Redesigning a nanobody against Dyadobacter ParE

The target is the plasmid stabilization system protein ParE from Dyadobacter: MEIEIRPVVISTLAIESLENIYTYGIETFSYSSATVFIEELYVRINQLSSDYLHHPICRFIPTKTGIYRNLQHGRYLVIYRVKPERIEVLNIIHSSRSPTKIRATRKIKI

The starting nanobody, numbered sequentially along its chain: EVQLVESGGGLVQTGGSLRLSCTASGSITDFFLMGWYRQVPGTQYELVAGITARGLTAYEDSVKGRFTISRDNAKNTLYLQMNSLKPEDTGMYYCAGSDALNAKISWGQGTQVTVSS

The predicted pose of the binder on its target:
């Protein structure tokens, strides 16, 4: 099935989350492990330009059109939404976070 | 796309110092993470040092205490100060940055560092 290529943009909040995840990884594991994890995450986020329909609809943000989806990377969920013109990465949240926190991502502006 | 250009490599004796520079074509504040990598002949790329947008620095164990990463946002330049150089530090050094807005990693073309015995 051919999927339309759409550019990927990342919210300011998602960038802050990336920095926090990286810091946590350095403090908890190692510089090399944290960097590999982040680089792999970036590759997967970039791939959303072509595979944005391959990941589950976010069950905590249901809509009639199903535009909110999540990509799991390790213990983190990349929350994104599919727009006609682009893919918007809204936040990156630990998968154990409450539904209320996940739901709040729909308020994020890009 | 922001382009990165490294400079400052060269030949130096064991125990010597070099300062590498990485100049960006745009604002380096657009990167949430910047760093230095090296490729020693016959090996894969190795992380050397990194710095986040908020200024958190981290170093590979083999260079801790000898290398210092820093940046000057006004000059759009990332630095690596390398002291007490060893032959094992020989390699091609690359600057890389994780572009926050476009979800891409930008790489420079590299600068050679050769440490003689």
């Amino acid at each position: 099935m051919e999927i339309e290529i759409r550019p990927v943009v990342i919210s300011t909040l998602a960038i802050e989350s990336l920095e926090n995840i990286y810091t946590y990884g350095i403090e908890t594991f190692s510089y090399s492990s944290a960097t590999v994890f982040i680089e792999e995450l970036y590759v997967r986020i970039n791939q959303l330009s072509s595979d944005y329909l391959h990941h589950p609809i976010c069950r905590f943000i249901p809509t009639k059109t199903g535009i909110y989806r999540n990509l799991q990377h390790g213990r983190y969920l990349v929350i994104y939404r599919v727009k006609p013109e682009r893919i918007e990465v809204l936040n990156i949240i630990h998968s154990s976070r409450s539904p209320t926190k996940i739901r709040a991502t729909r308020k994020i502006k890009i | 796309e922001v382009q990165l250009v490294e400079s400052g490599g060269g030949l130096v004796q064991t125990g010597g110092s070099l300062r590498l520079s990485c100049t960006a074509s745009g604002s380096i504040t657009d990167f949430f993470l910047m760093g230095w990598y090296r490729q020693v002949p016959g090996t894969q790329y190795e992380l050397v040092a990194g710095i986040t947008a908020r200024g958190l620095t981290a170093y590979e164990d083999s260079v801790k205490g000898r290398f210092t990463i820093s940046r000057d946002n006004a000059k759009n330049t990332l630095y690596l100060q390398m002291n007490s150089l060893k032959p094992e530090d020989t390699g091609m050094y690359y600057c890389a940055g994780s572009d926050a807005l476009n979800a891409k990693i930008s790489w420079g073309q590299g600068t050679q560092v050769t440490v003689s015995s």

All structures and effects on binding here are computational predictions, not measurements.

Q: The binder's L56, in CDR2, rests against target T23. What does L56K do?

A: It is computed to be strongly unfavorable, and the starting design remains the parent, the best design so far. No reliable pose emerges. A long, positively charged side chain may suit this spot poorly.

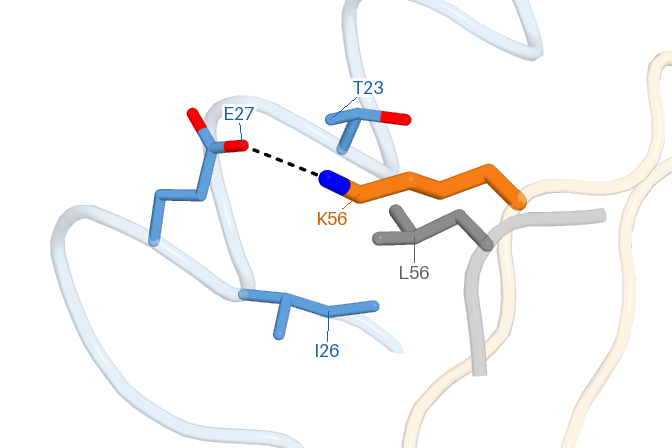
L56K near target T23, I26 and E27, with the old side chain gray, the new one orange and target residues blue. Dashes in these pictures mark polar contacts in a single prediction; the text follows the consensus of the predictions, so the two can differ.

Q: The binder's F32, in CDR1, lies against target L18, E19, I38 and Y42. What if F32L is combined with L56I, beside target T23?

A: The pair is computed to be unfavorable and is dropped. The binder cannot be placed with confidence. Leucine may fill this largely hydrophobic patch less well than a ring, but either replacement could be responsible.

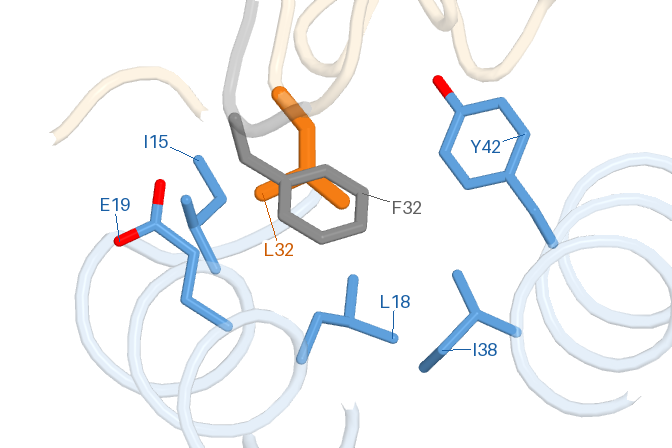
F32L with target I15, L18, E19, I38 and Y42.

Q: The binder's T52, in CDR2, contacts target Y22, while its L101, in CDR3, grazes the target strand V8 to I10. How do T52F and L101I fare together?

A: They are computed to be strongly unfavorable, so the parent stays. Again the pose is uncertain. Phenylalanine might crowd Y22, though its effect cannot be separated from that of L101I.

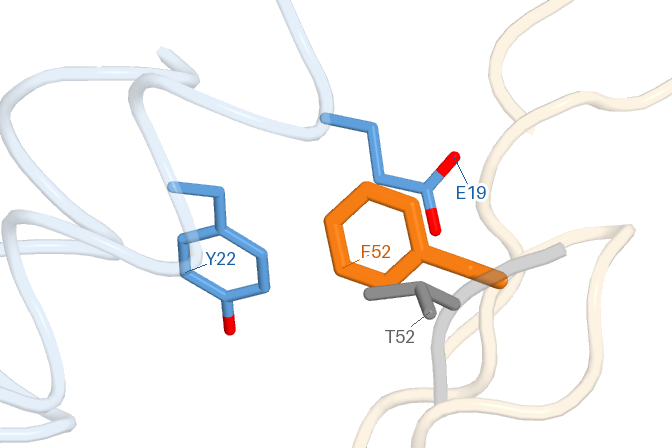
T52F with target E19 and Y22.

Q: What about F32W, at the target patch around L18 and I38, with L56D, beside target T23?

A: The computed effect is neutral, and neither is kept. W32 retains the old contacts and reaches target I15, while D56 hardly meets T23. Binder A103 and K104 gain backbone hydrogen bonds to target N46 and Y42, respectively. Leucine therefore seems dispensable at 56, at least alongside W32.

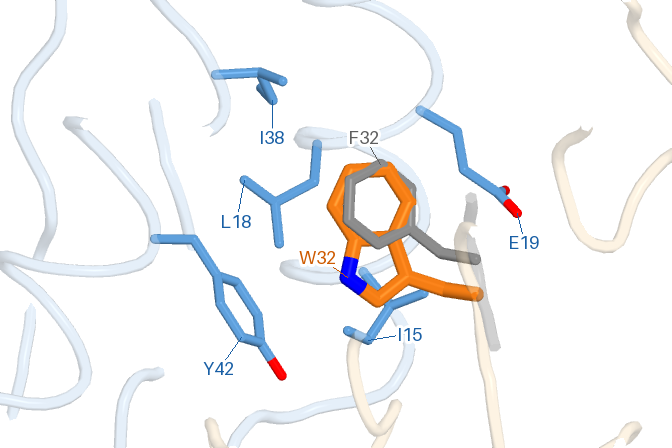
F32W with target I15, L18, E19, I38 and Y42.

Q: The binder's L101 only brushes target V8, V9 and I10. What happens with L101R alone?

A: This step is computed to be favorable, and R101 joins the parent. Arginine touches the strand just as lightly, and binder A58 and I105 lose contact with target I26 and E39, respectively. The contacts do not explain the gain, although an exposed position may prefer a charged side chain.

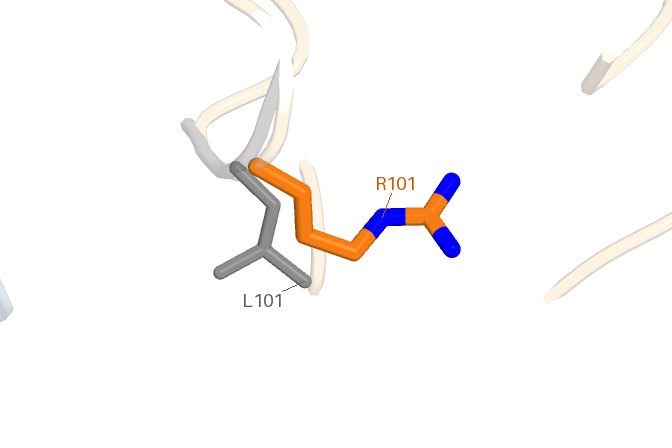
Close-up of L101R, with no target residue near enough to be drawn.

Q: In CDR3, the binder's D99 makes a backbone hydrogen bond to target Y42, and R101 skims the target strand. What comes of D99G with R101H?

A: The pair is computed to make little difference and is set aside. G99 keeps the bond, and H101 forms a backbone-to-backbone bond with target I10, but binder A49 loses its bond to target Y31. Gains and losses may cancel.

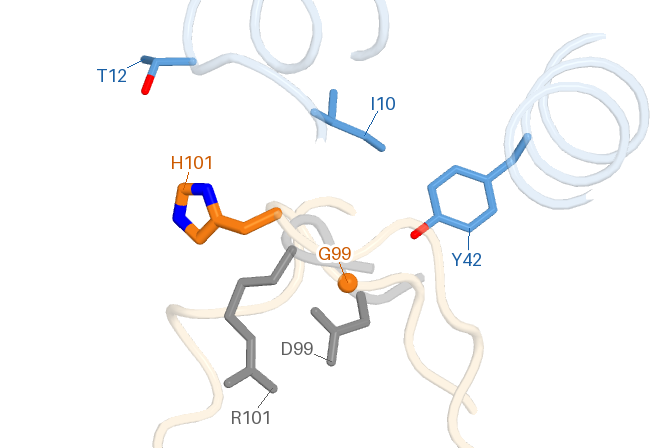
R101H and D99G with target I10, T12 and Y42.

Q: In this parent, F32 sits against target L18 and I38, and A58, in CDR2, against target Y31. What do F32Y and A58S do?

A: Together they are computed to be strongly unfavorable, and both are discarded. No trustworthy pose results. Each adds a hydroxyl at a packing contact, where burying it could be costly, but neither can be blamed individually.

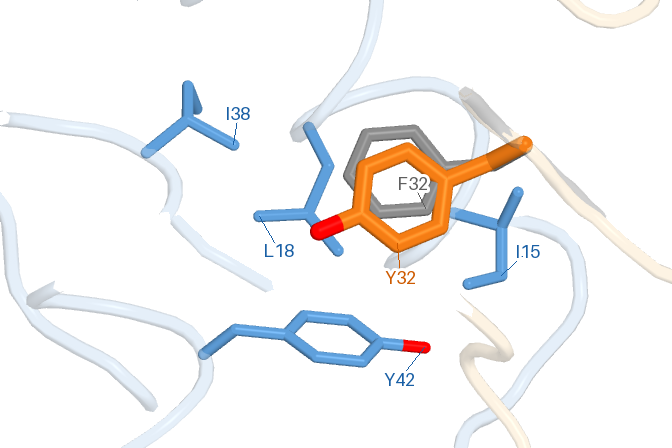
F32Y, overlaid on the parent's pose, with target I15, L18, I38 and Y42.

Q: The binder's S98, in CDR3, touches target Y42. What does S98L bring?

A: The replacement is computed to be favorable and is carried forward. L98 meets the same tyrosine, and its larger nonpolar side chain probably covers the ring better than serine does.

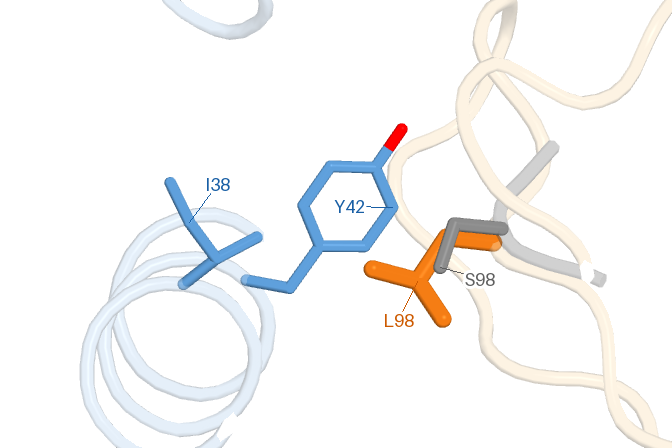
S98L with target I38 and Y42.

Q: The binder's F32 now contacts target I15, L18, E19 and I38. How does F32I compare?

A: It is computed to be unfavorable, so phenylalanine stays. I32 touches target L18 and Y42 but lets go of I15, E19 and I38. A smaller, branched side chain apparently cannot span the patch, which also fits the step containing F32L.

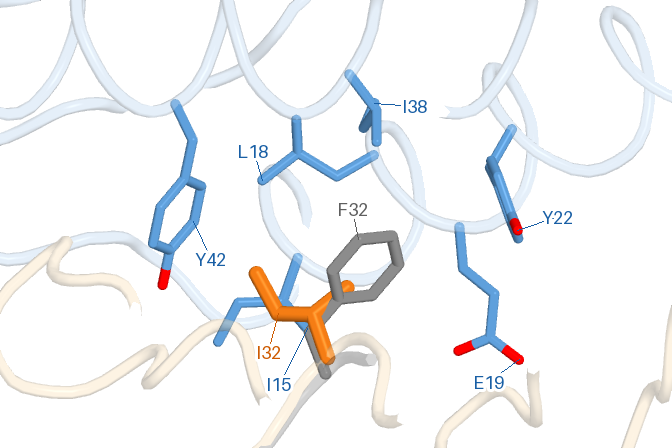
F32I with target I15, L18, E19, Y22, I38 and Y42.

Q: The binder's Y59, in CDR2, makes only glancing contact with target Y31. What follows from Y59V?

A: The effect is computed to be unfavorable, and Y59 is retained. Valine grazes Y31 too, so the contacts offer no explanation. The tyrosine may support the nanobody's own structure.

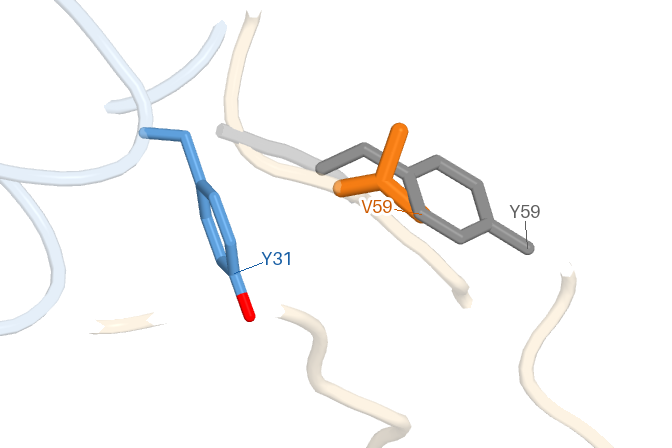
Y59V with target Y31.

Q: The binder's T52 leans on target Y22, and its D99 bonds through the backbone to target Y42. What if T52I and D99G are made together?

A: The combination is computed to be favorable and becomes the parent. I52 adds contact with target E19, and G99 keeps its bond. Binder A103 gains contact with target V8 and backbone bonds to Y42 and N46, while binder F32 leaves E19 and I38. Glycine may help CDR3 settle, though this step alone cannot assign credit.

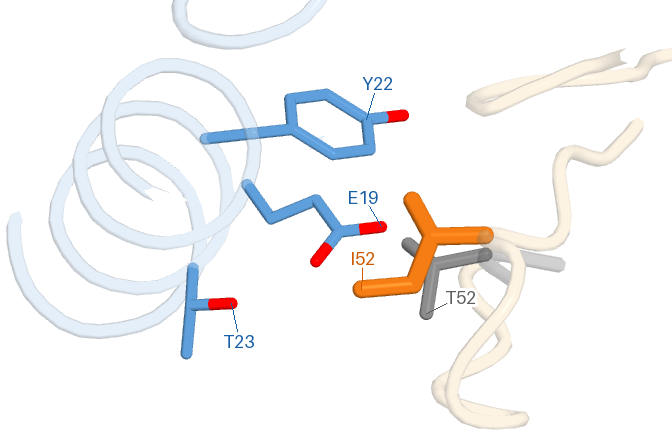
T52I with target E19, Y22 and T23.

Q: Here the binder's F32 nestles against target I15, L18 and Y42. What does F32W do by itself?

A: It is computed to be neutral and is not adopted. W32 additionally reaches target E19, Y22 and I38 and hydrogen-bonds to Y42, while binder A103 loses its bond to Y42. The patch seems to accept a larger ring without rewarding it.

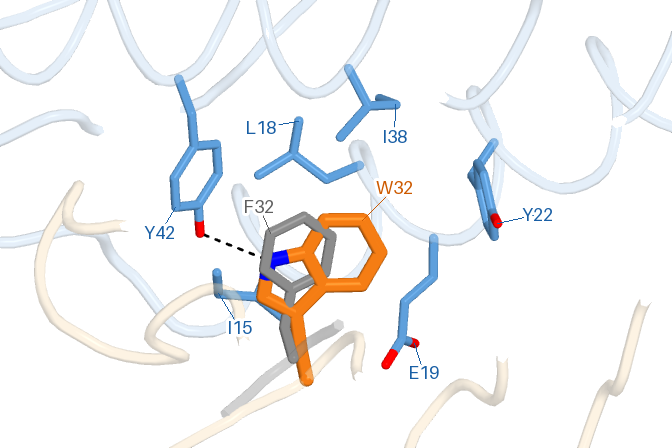
F32W with target I15, L18, E19, Y22, I38 and Y42.

Q: The binder's I105, in CDR3, also lies against target Y42. How does I105F fare?

A: This replacement is computed to be unfavorable, leaving the parent unchanged. F105 extends to target V43, but binder A103 loses its backbone bond to Y42. The extra bulk may shift the loop, although that lost bond need not be the cause.

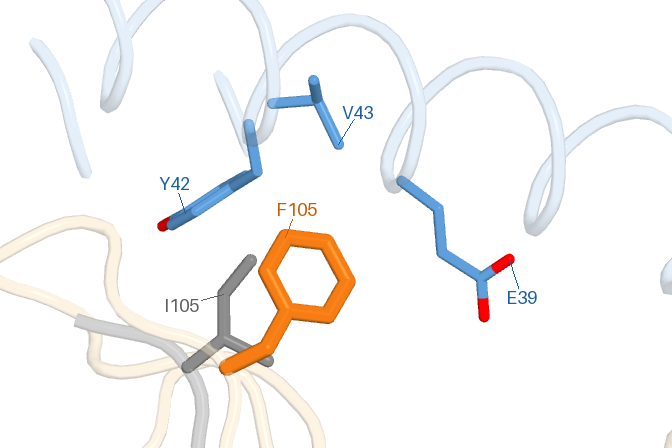
I105F with target E39, Y42 and V43.

Q: The binder's N102, in CDR3, lightly touches target V8 and Y42. What is the effect of N102S?

A: The computed result is essentially unchanged, so N102 stays. S102 gains a backbone bond to Y42, while binder A103 trades its own bond to Y42 for one with V8. The loop appears to have comparable ways of bonding.

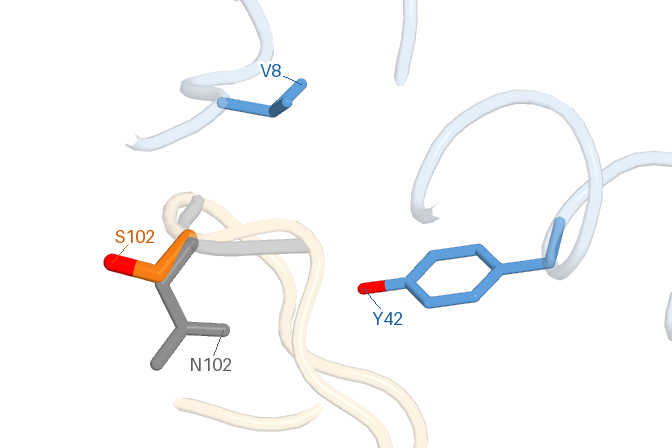
N102S with target V8 and Y42.

Q: What about N102Y at that same position near target V8 and Y42?

A: It too is computed to be neutral and is passed over. Y102 contacts target V9, and the backbone bonds rearrange as they do with serine. Side-chain size seems to matter little here.

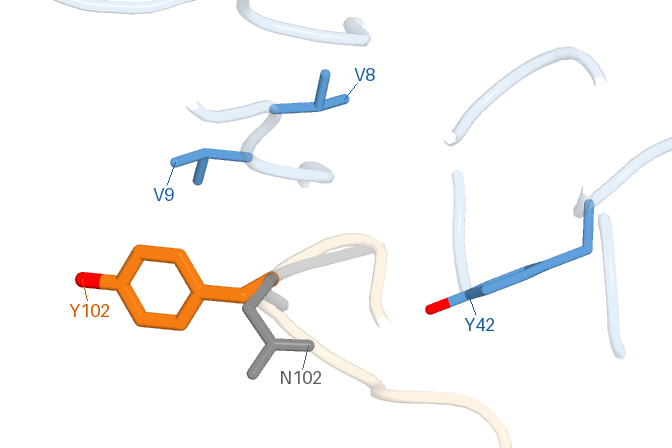
N102Y with target V8, V9 and Y42.

Q: The binder's I52 meets target E19 and Y22. What happens when I52T restores the original residue?

A: Little changes in the computed outcome, and the parent keeps I52. Threonine holds Y22 but gives up E19. This suggests that D99G supplies most of the gain from the T52I and D99G pair. In its earlier pairing, R101H or the absence of L98 may have masked that benefit.

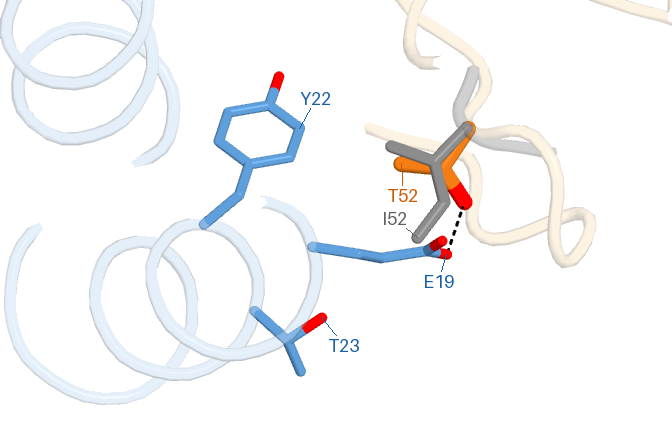
I52T with target E19, Y22 and T23.

Q: The binder's G99 hydrogen-bonds through its backbone to target Y42. What does G99I do?

A: The step is computed to be unfavorable, and glycine is kept. The bond survives, but binder A103 loses contact with target V8 and I10. Glycine probably permits a loop shape that aspartate and isoleucine reach less easily.

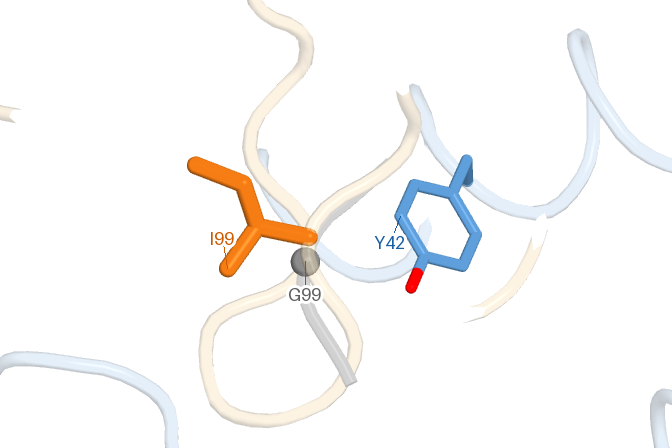
G99I with target Y42.

The best design carries T52I, S98L, D99G and L101R. It is computed to be far more favorable than the start, with a confidently predicted interface.

Its sequence is: EVQLVESGGGLVQTGGSLRLSCTASGSITDFFLMGWYRQVPGTQYELVAGIIARGLTAYEDSVKGRFTISRDNAKNTLYLQMNSLKPEDTGMYYCAGLGARNAKISWGQGTQVTVSS

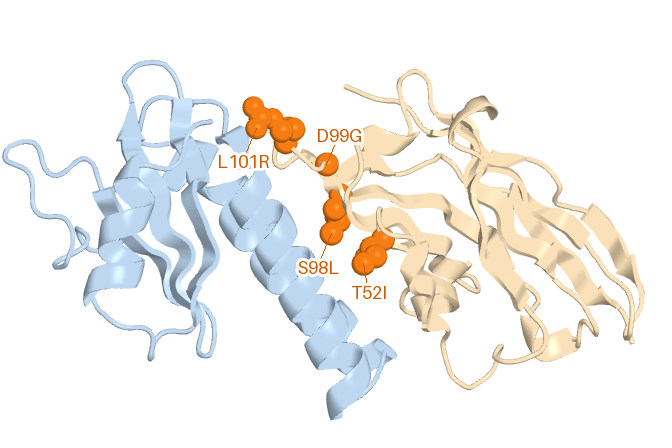
The whole final complex, with the target pale blue, the binder pale orange and side chains that differ from the start as orange spheres.

For this target, the predictions favor a binder that surrounds Y42. The binder's L98 and I105 supply aliphatic contacts, while the backbones of G99, A103 and K104 supply hydrogen bonds. Glycine is preferred at binder position 99 and arginine over leucine at 101, whose backbone pairs with target I10. Position 102 is permissive. Binder position 32 favors phenylalanine or tryptophan against target I15, L18 and Y42, and position 52 accepts threonine or isoleucine against target Y22.

Other modelled contacts are never tested by replacement. Binder L33 meets target Y22, R54 forms a salt bridge with target E19, Y37 hydrogen-bonds to target E39, and L47, A49 and G50 engage target Y31.

In the binder, the predictions argue against lysine at 56, isoleucine at 32 or 99, valine at 59 and phenylalanine at 105. F32L with L56I, T52F with L101I, and F32Y with A58S are disfavored as pairs. Added contacts alone do not reliably improve predicted binding.